# Substitutions in a minibinder against Thoeris protein ThsB

The target is a bacterial Thoeris protein ThsB TIR-like domain-containing protein.

Target sequence: MSDSRQNVFVSFDYDNDLQLKEGLIGQSRNDNSPFDVADFSMKEAAPQSKWRKEARGRIERCSVVIVMCGQHTDKASGVSAEITIARELDKPYFLLRGYRKRKCVKPKSAKSTDKMYNWTWNNLELLLAGHR

Starting binder sequence: QKFDFDDDGEFYPFFGDDDDENGQEIDVNGKTVTVDASNIEDLARFRDILLELLASGAEEVTLTDAKGRSMVVPRRLLILLVASVSAAIERLR

Modelled complex:
Amino acid sequence: MSDSRQNVFVSFDYDNDLQLKEGLIGQSRNDNSPFDVADFSMKEAAPQSKWRKEARGRIERCSVVIVMCGQHTDKASGVSAEITIARELDKPYFLLRGYRKRKCVKPKSAKSTDKMYNWTWNNLELLLAGHR
Amino acid sequence: QKFDFDDDGEFYPFFGDDDDENGQEIDVNGKTVTVDASNIEDLARFRDILLELLASGAEEVTLTDAKGRSMVVPRRLLILLVASVSAAIERLR
Repeated sequence: MSDSRQNVFVSFDYDNDLQLKEGLIGQSRNDNSPFDVADFSMKEAAPQSKWRKEARGRIERCSVVIVMCGQHTDKASGVSAEITIARELDKPYFLLRGYRKRKCVKPKSAKSTDKMYNWTWNNLELLLAGHR
Repeated sequence: QKFDFDDDGEFYPFFGDDDDENGQEIDVNGKTVTVDASNIEDLARFRDILLELLASGAEEVTLTDAKGRSMVVPRRLLILLVASVSAAIERLR
């Protein structure tokens, strides 16, 4: 069995896009998958400093962050915080378009140079291997 | 939070690669079907297989492409996938 599986944190709009996380989990559940979903976004809760500390711990234990973009991702403050944390921790991240026919938007904290890639197996494999 | 069944919100990931204009062969629990978002007959066969599995009481279904890459789809997402495929069929009519 290959030892090169990436440990993924799935960042997603908790209130609107649960199906995107569940889809990635479904892709991770086989021995030939290039990744394990080690963790994912939590519902934001007060106090914010406690929520952020927990999110940081989860992201720190992962090797890469996959950001699933939906229709309201620019307003998902949790996703923006998770990207900021990933940058502080020097964790790579990449953005996937979650819906084929819906307009998907980047989180507010994404850079203008962060591309939103189609959620295909080929893109997923290349991005997990570091091709961005 | 409830899943949204809006027909404009096709859930299913892009199984076909950007280079595969003629669709992709997918194994669905041992049955092979072509999934081509531009082909009504292929989409209808895919939908019918998924519906048959739902009717049989399947709690999850494994979709495997020709390269052996797979996605485990639990029953609640299978219902959304059927809705997405049905919406794709309607857009092509």

All structures here are computed, and every rise, fall or lack of change in affinity is an estimate rather than a measurement.

## Round 1

Together, D4→S, F5→D and F11→P in the binder sharply decrease predicted affinity. None of the original residues holds a steady contact with the target, so lost contacts cannot explain why the variant no longer docks convincingly. Proline in the first helix, or a charge replacing an aromatic ring, may disturb the binder's own fold.

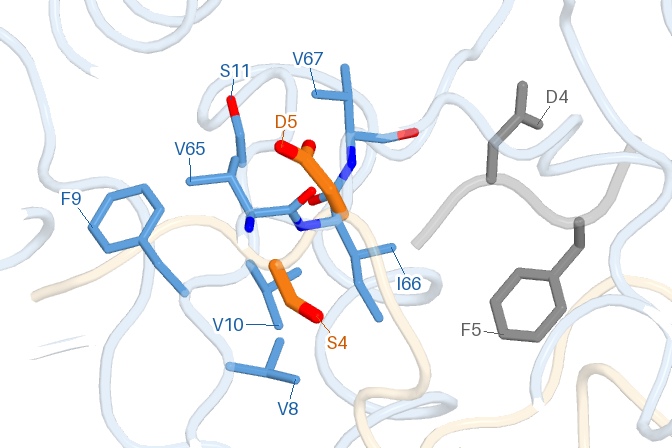
D4→S and F5→D near target V8, F9 and V10, with old side chains gray, new ones orange and target residues blue. Dashes in these pictures mark polar contacts in a single prediction; only those that persist from model to model count as bonds in the text.

## Round 2

F14→N is predicted to be strongly deleterious. Binder F14, in the first helix, only grazes target W121, yet asparagine leaves the binding mode uncertain. So slight a contact hardly accounts for this; the ring may also support the helix.

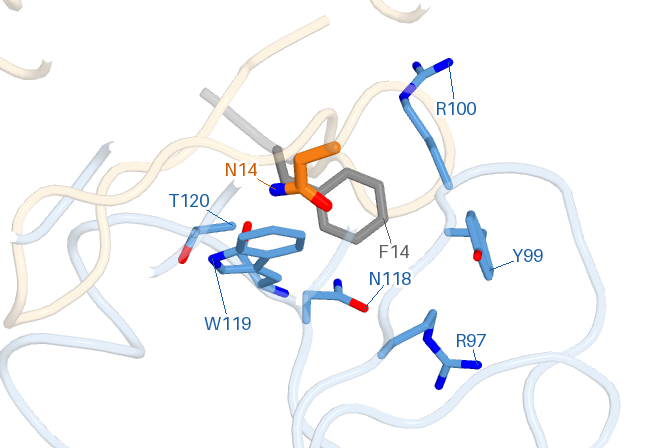
F14→N, shown with target Y99, R100 and W119.

## Round 3

With Q1→F, D8→Y and E10→K, predicted affinity decreases steeply and no reliable complex emerges. Binder Q1 is free of the target, D8 brushes target R102, and E10 lies against target R100 and K101. Removing acids and adding lysine beside this basic loop plausibly causes repulsion, though no substitution is isolated.

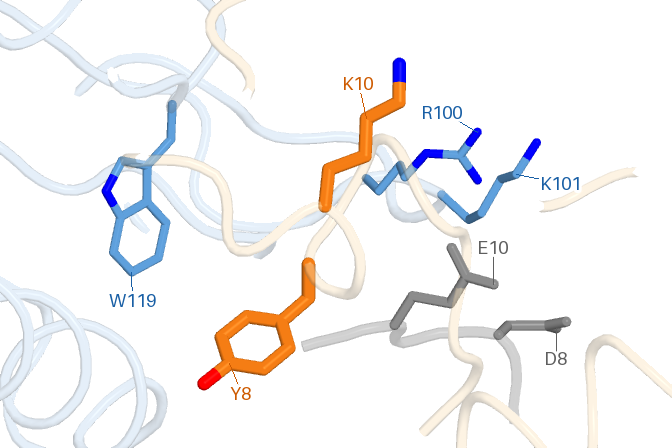
E10→K and D8→Y, with target R100, K101 and W119.

## Round 4

E10→M, F11→Y and R76→Q bring a large decrease in predicted affinity. The binder repositions, with Y11 reaching target Y99 and R100 while M10 only skims target R100 and W119. In the third helix, binder position 76 loses its salt bridge to target E22, and L77 leaves target Q19. These losses seem to outweigh the new tyrosine contact.

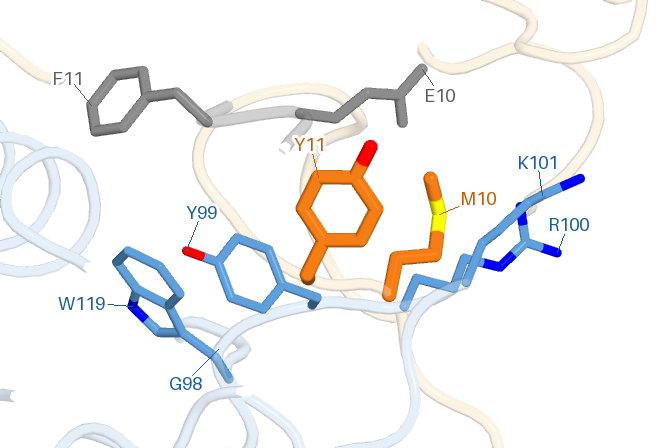
E10→M and F11→Y, with target Y99, R100, K101 and W119.

## Round 5

The combination of E10→R, E60→M and L80→Y is predicted to be highly deleterious. No dependable docking remains. Methionine cannot keep binder E60's salt bridge to target R29, arginine brings positive charge toward target R100 and K101, and tyrosine adds bulk where binder L80 just reaches target Q19. Any of these could contribute.

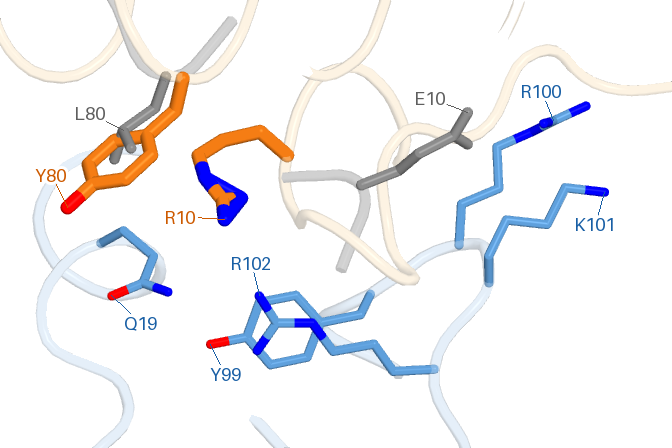
E10→R and L80→Y, with target Q19, R100 and K101.

## Round 6

G9→V, F11→M and A37→R greatly increase predicted affinity, and this variant becomes the running best. Where binder F11 had no lasting contact, M11 settles against target Q19, L20, Y99 and W119, a largely nonpolar patch that should suit a flexible, hydrophobic side chain. Binder V9 gives up glycine's faint touch on target R102, and R37 rests against target R100 despite their shared charge.

Elsewhere, binder E10 and Y12 gain backbone hydrogen bonds to target R100 and G98 respectively, and binder D18 forms a salt bridge with target R100. Binder S70 loses a hydrogen bond to target N30. Methionine is an attractive explanation, but the credit belongs to the set.

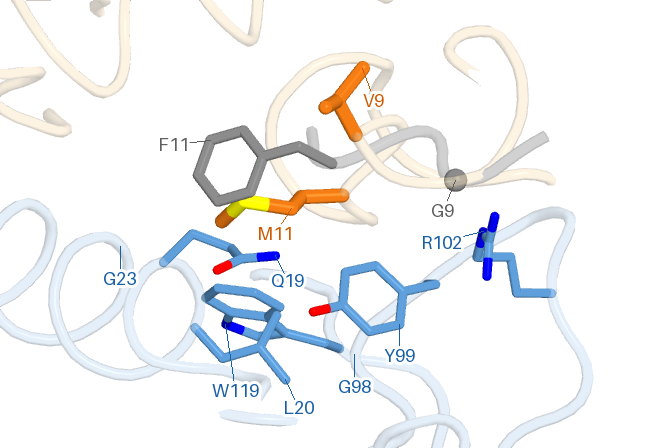
F11→M and G9→V, with target Q19, L20, Y99 and W119.

## Round 7

Predicted affinity decreases drastically with Y12→R. In the running best, binder Y12 nestles among target R97, Y99, R100, N118, W119 and T120, hydrogen bonding to target N118 and, through the backbone, to G98. Arginine yields no credible complex, probably because it replaces a well-fitted ring with a positive charge amid the target's arginines.

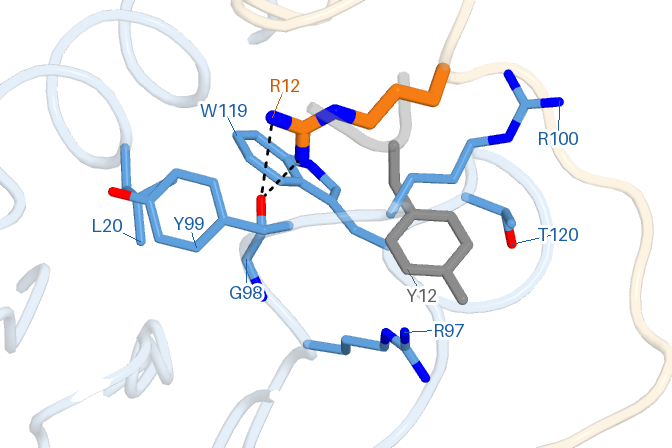
Y12→R, with target R97, Y99, R100 and W119.

## Round 8

E10→A is predicted to be beneficial and is carried forward into the running best. Binder E10 lay against target R100 and K101, with a backbone hydrogen bond to R100; alanine keeps none of this. Instead the binder resettles. Its D6 meets target K101, and its D7 hydrogen bonds to the backbone of target K101 and R102. Binder M11 withdraws from target Q19, L20 and Y99, which binder V9 now covers.

The gain therefore looks indirect: a small, helix-favoring residue may let its neighbors find a better arrangement.

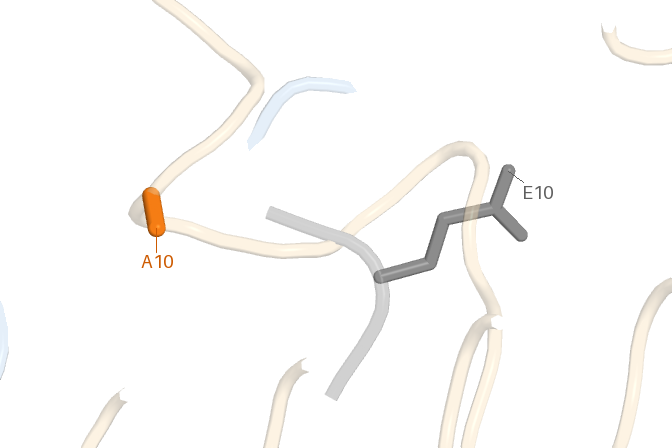
E10→A, with no target residue near enough to be drawn.

## Round 9

Y12→F, P13→F and M71→L cause predicted affinity to decrease markedly, leaving the complex poorly defined. Phenylalanine lacks the hydroxyl of binder Y12, a residue that now hydrogen bonds to target N118 and the W119 backbone. Binder P13 fits against target Q27, W119 and W121, where a large ring may not. Branched leucine may also sit less well than binder M71 over target G23, G26 and Q27.

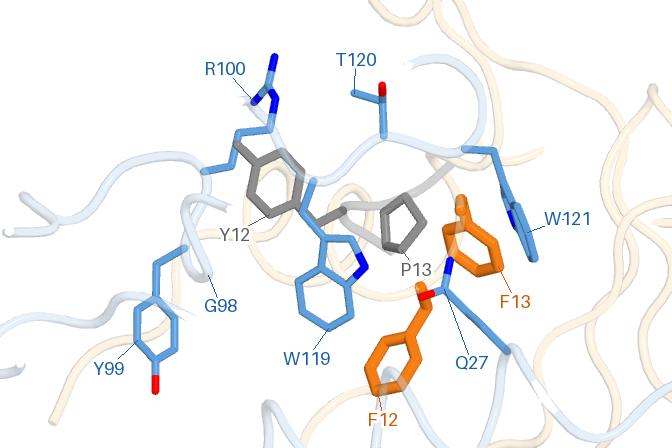
Y12→F and P13→F, with target Q27, Y99, W119 and W121.

## Round 10

On its own, M71→E is predicted to be severely deleterious. Binder M71, on the fourth strand, covers the target helix at G23, G26 and Q27, where the glycines leave a shallow surface. Glutamate gives no trustworthy docking, likely because it would bury a charge there without a partner.

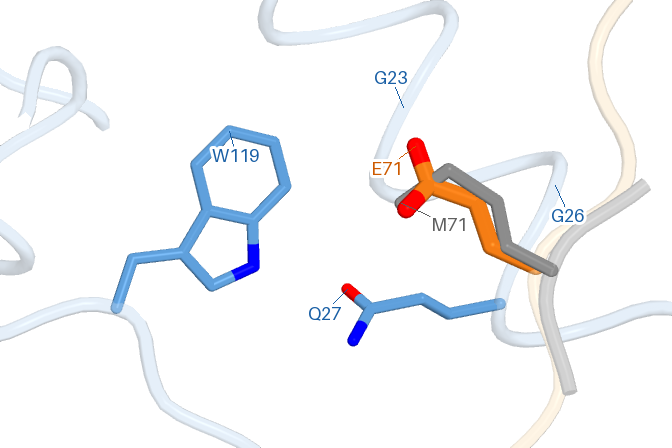
M71→E, with target G23, G26 and Q27.

## Round 11

A large decrease in predicted affinity follows D17→Y, R76→N and L77→E. The substitutions remove the carboxylate with which binder D17 hydrogen bonds to target N118 and N123, and the charge pairing binder R76 with target E22. They also put an acid where binder L77 leans on target Q19 and E22. The variant has no well-defined binding mode, and the blame cannot be apportioned.

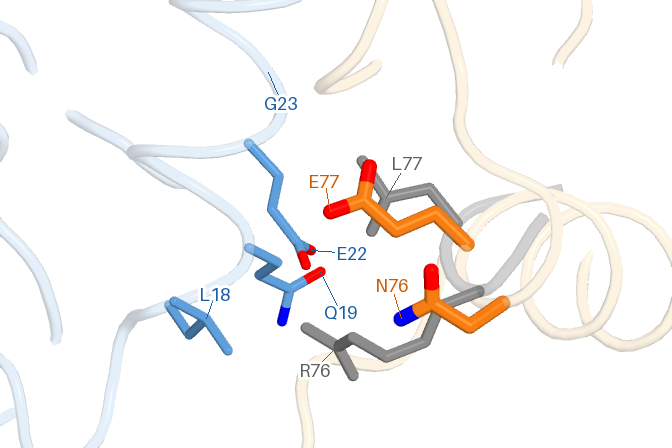
L77→E and R76→N, with target Q19, E22 and G23.

## Round 12

Y12→F, M71→V and L77→E are together predicted to be very deleterious. Again the binder finds no convincing placement. Its position 12 loses the hydroxyl, valine may be too short to cover target G23 and G26, and glutamate would face target E22. Because phenylalanine at 12 always comes with other changes, the hydroxyl's importance remains an inference.

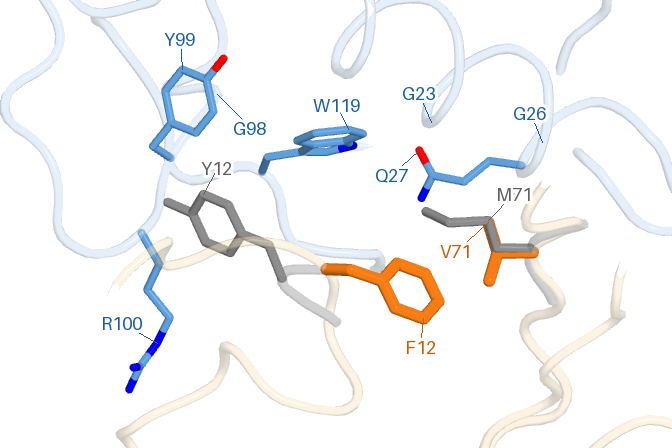
Y12→F and M71→V, with target G23, G26, Y99 and W119.

## Round 13

Predicted affinity decreases substantially with D7→T, V9→L and R76→A. Binder D7 hydrogen bonds along the backbone of target R100 to R102 and forms a salt bridge with R102; threonine disengages. Binder V9 touches target Q19, L20, Y99 and W119, whereas leucine retains only Y99. Alanine forfeits the salt bridge to target E22.

As the binder moves, its Y12 loses the hydrogen bond to target W119 and its F14 leaves target W121, so the damage spreads beyond the substituted sites.

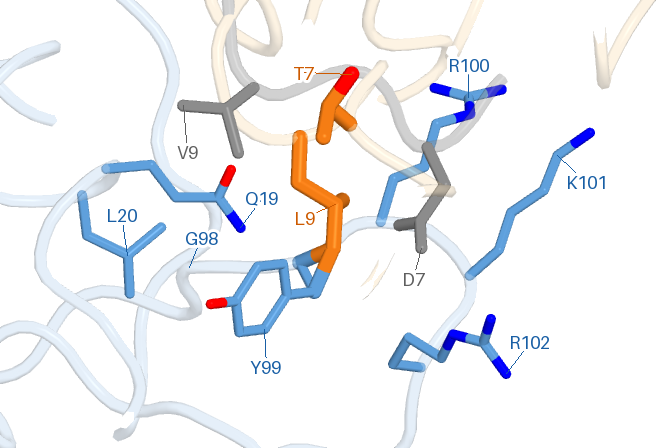
V9→L and D7→T, with target L20, Y99, K101 and R102.

## Round 14

For P13→K, F15→L and S70→D, the predicted effect is strongly deleterious, with no reliable docking. Binder P13 sits by the target's tryptophans and shares a backbone hydrogen bond with target W121, a snug setting that may not accept lysine. Leucine removes the flat face that binder F15 offers target R100, and aspartate could upset binder S70's hydrogen bond to target N30.

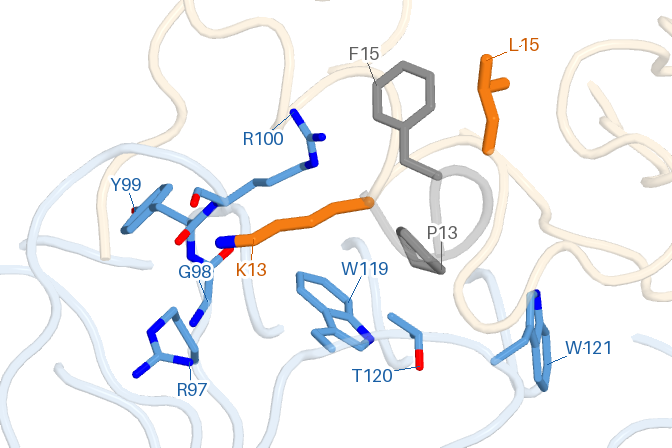
P13→K and F15→L, with target R100, W119 and W121.

## Round 15

L77→R alone decreases predicted affinity by a wide margin. Binder L77 rests on target Q19 and E22, but arginine engages neither, despite the nearby acid. Farther away, binder D7 loosens from target R102, and binder Y12 loses its hydrogen bond to target N118. Compact nonpolar packing here apparently helps seat the whole binder.

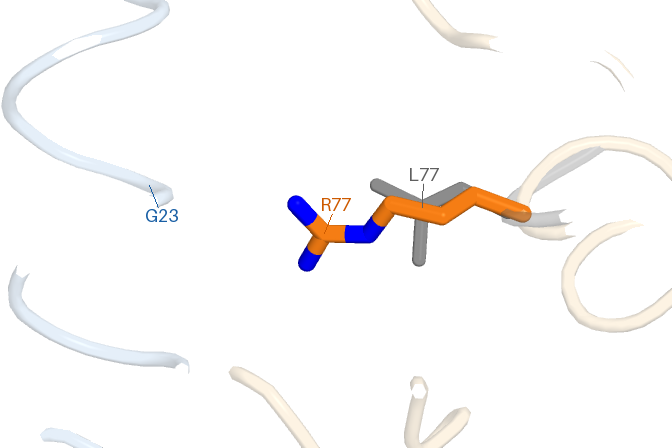
L77→R, with target G23.

## Round 16

Y12→K, D17→G and L77→K are predicted to be heavily deleterious, and the binder's placement becomes uncertain. Lysines replace the ring against target Y99 and W119 and the leucine against target Q19 and E22, echoing the arginine substitutions at those binder positions. Glycine also removes the side chain that reaches target N118 and N123.

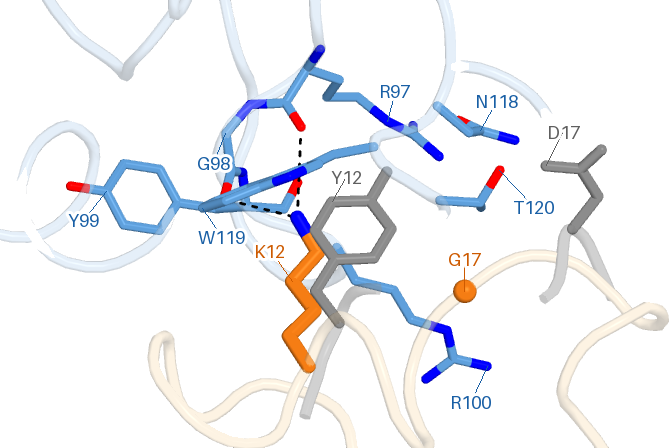
Y12→K and D17→G, with target Y99, R100, N118 and W119.

## Round 17

Q1→L is predicted to be neutral, so the running best stands. Neither residue at the binder's N-terminus holds on to the target. Binder V72 gains some packing against target G26, without appreciable effect.

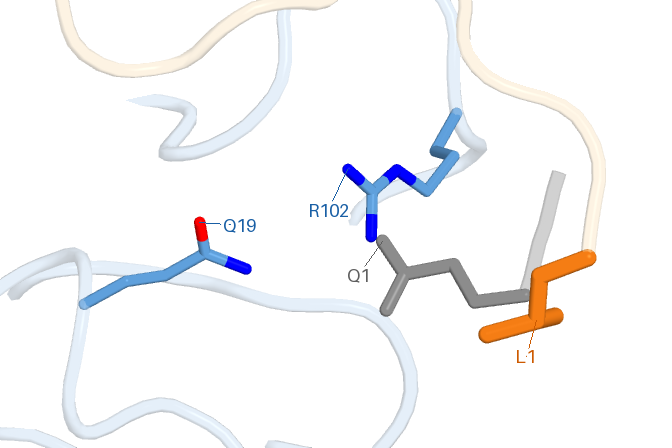
Q1→L, with target Q19 and R102.

## The best design

The round 8 variant is the best overall. It carries G9→V, E10→A, F11→M and A37→R, with a confidently modelled interface and much higher predicted affinity than the start.

Final binder sequence: QKFDFDDDVAMYPFFGDDDDENGQEIDVNGKTVTVDRSNIEDLARFRDILLELLASGAEEVTLTDAKGRSMVVPRRLLILLVASVSAAIERLR

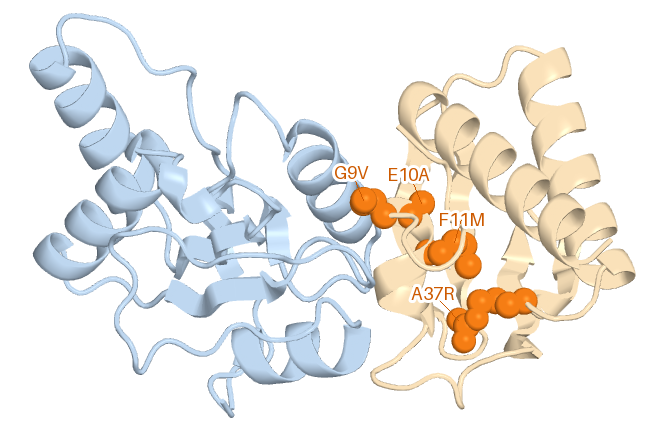
The whole final complex, with the target pale blue, the binder pale orange and side chains that differ from the start as orange spheres.

## What this target wants

The predictions favor hydrophobic and aromatic residues along the binder's first helix: valine at 9 against target L20, Y99 and W119, tyrosine at 12 against target Y99, N118 and W119, proline at 13 by the target's tryptophans, and phenylalanines at 14 and 15. Alanine is preferred to glutamate at binder position 10. Binder M71 and L77 supply nonpolar cover for the target helix from Q19 to Q27, and binder V72 adds a backbone hydrogen bond to target G26.

Around these, the models favor complementary polar groups, although none is tested singly. Binder D7 and D19 meet target R102 and R100 respectively, D17 meets target N118 and N123, and E60 meets target R29. Binder R69 and R76 pair with target E125 and E22.

The clearest things to avoid, judging by predicted affinity, are arginine at binder position 12 or 77, glutamate at 71 and asparagine at 14, each very costly alone. A charged target residue nearby is not reason enough to trade a well-packed side chain for the opposite charge.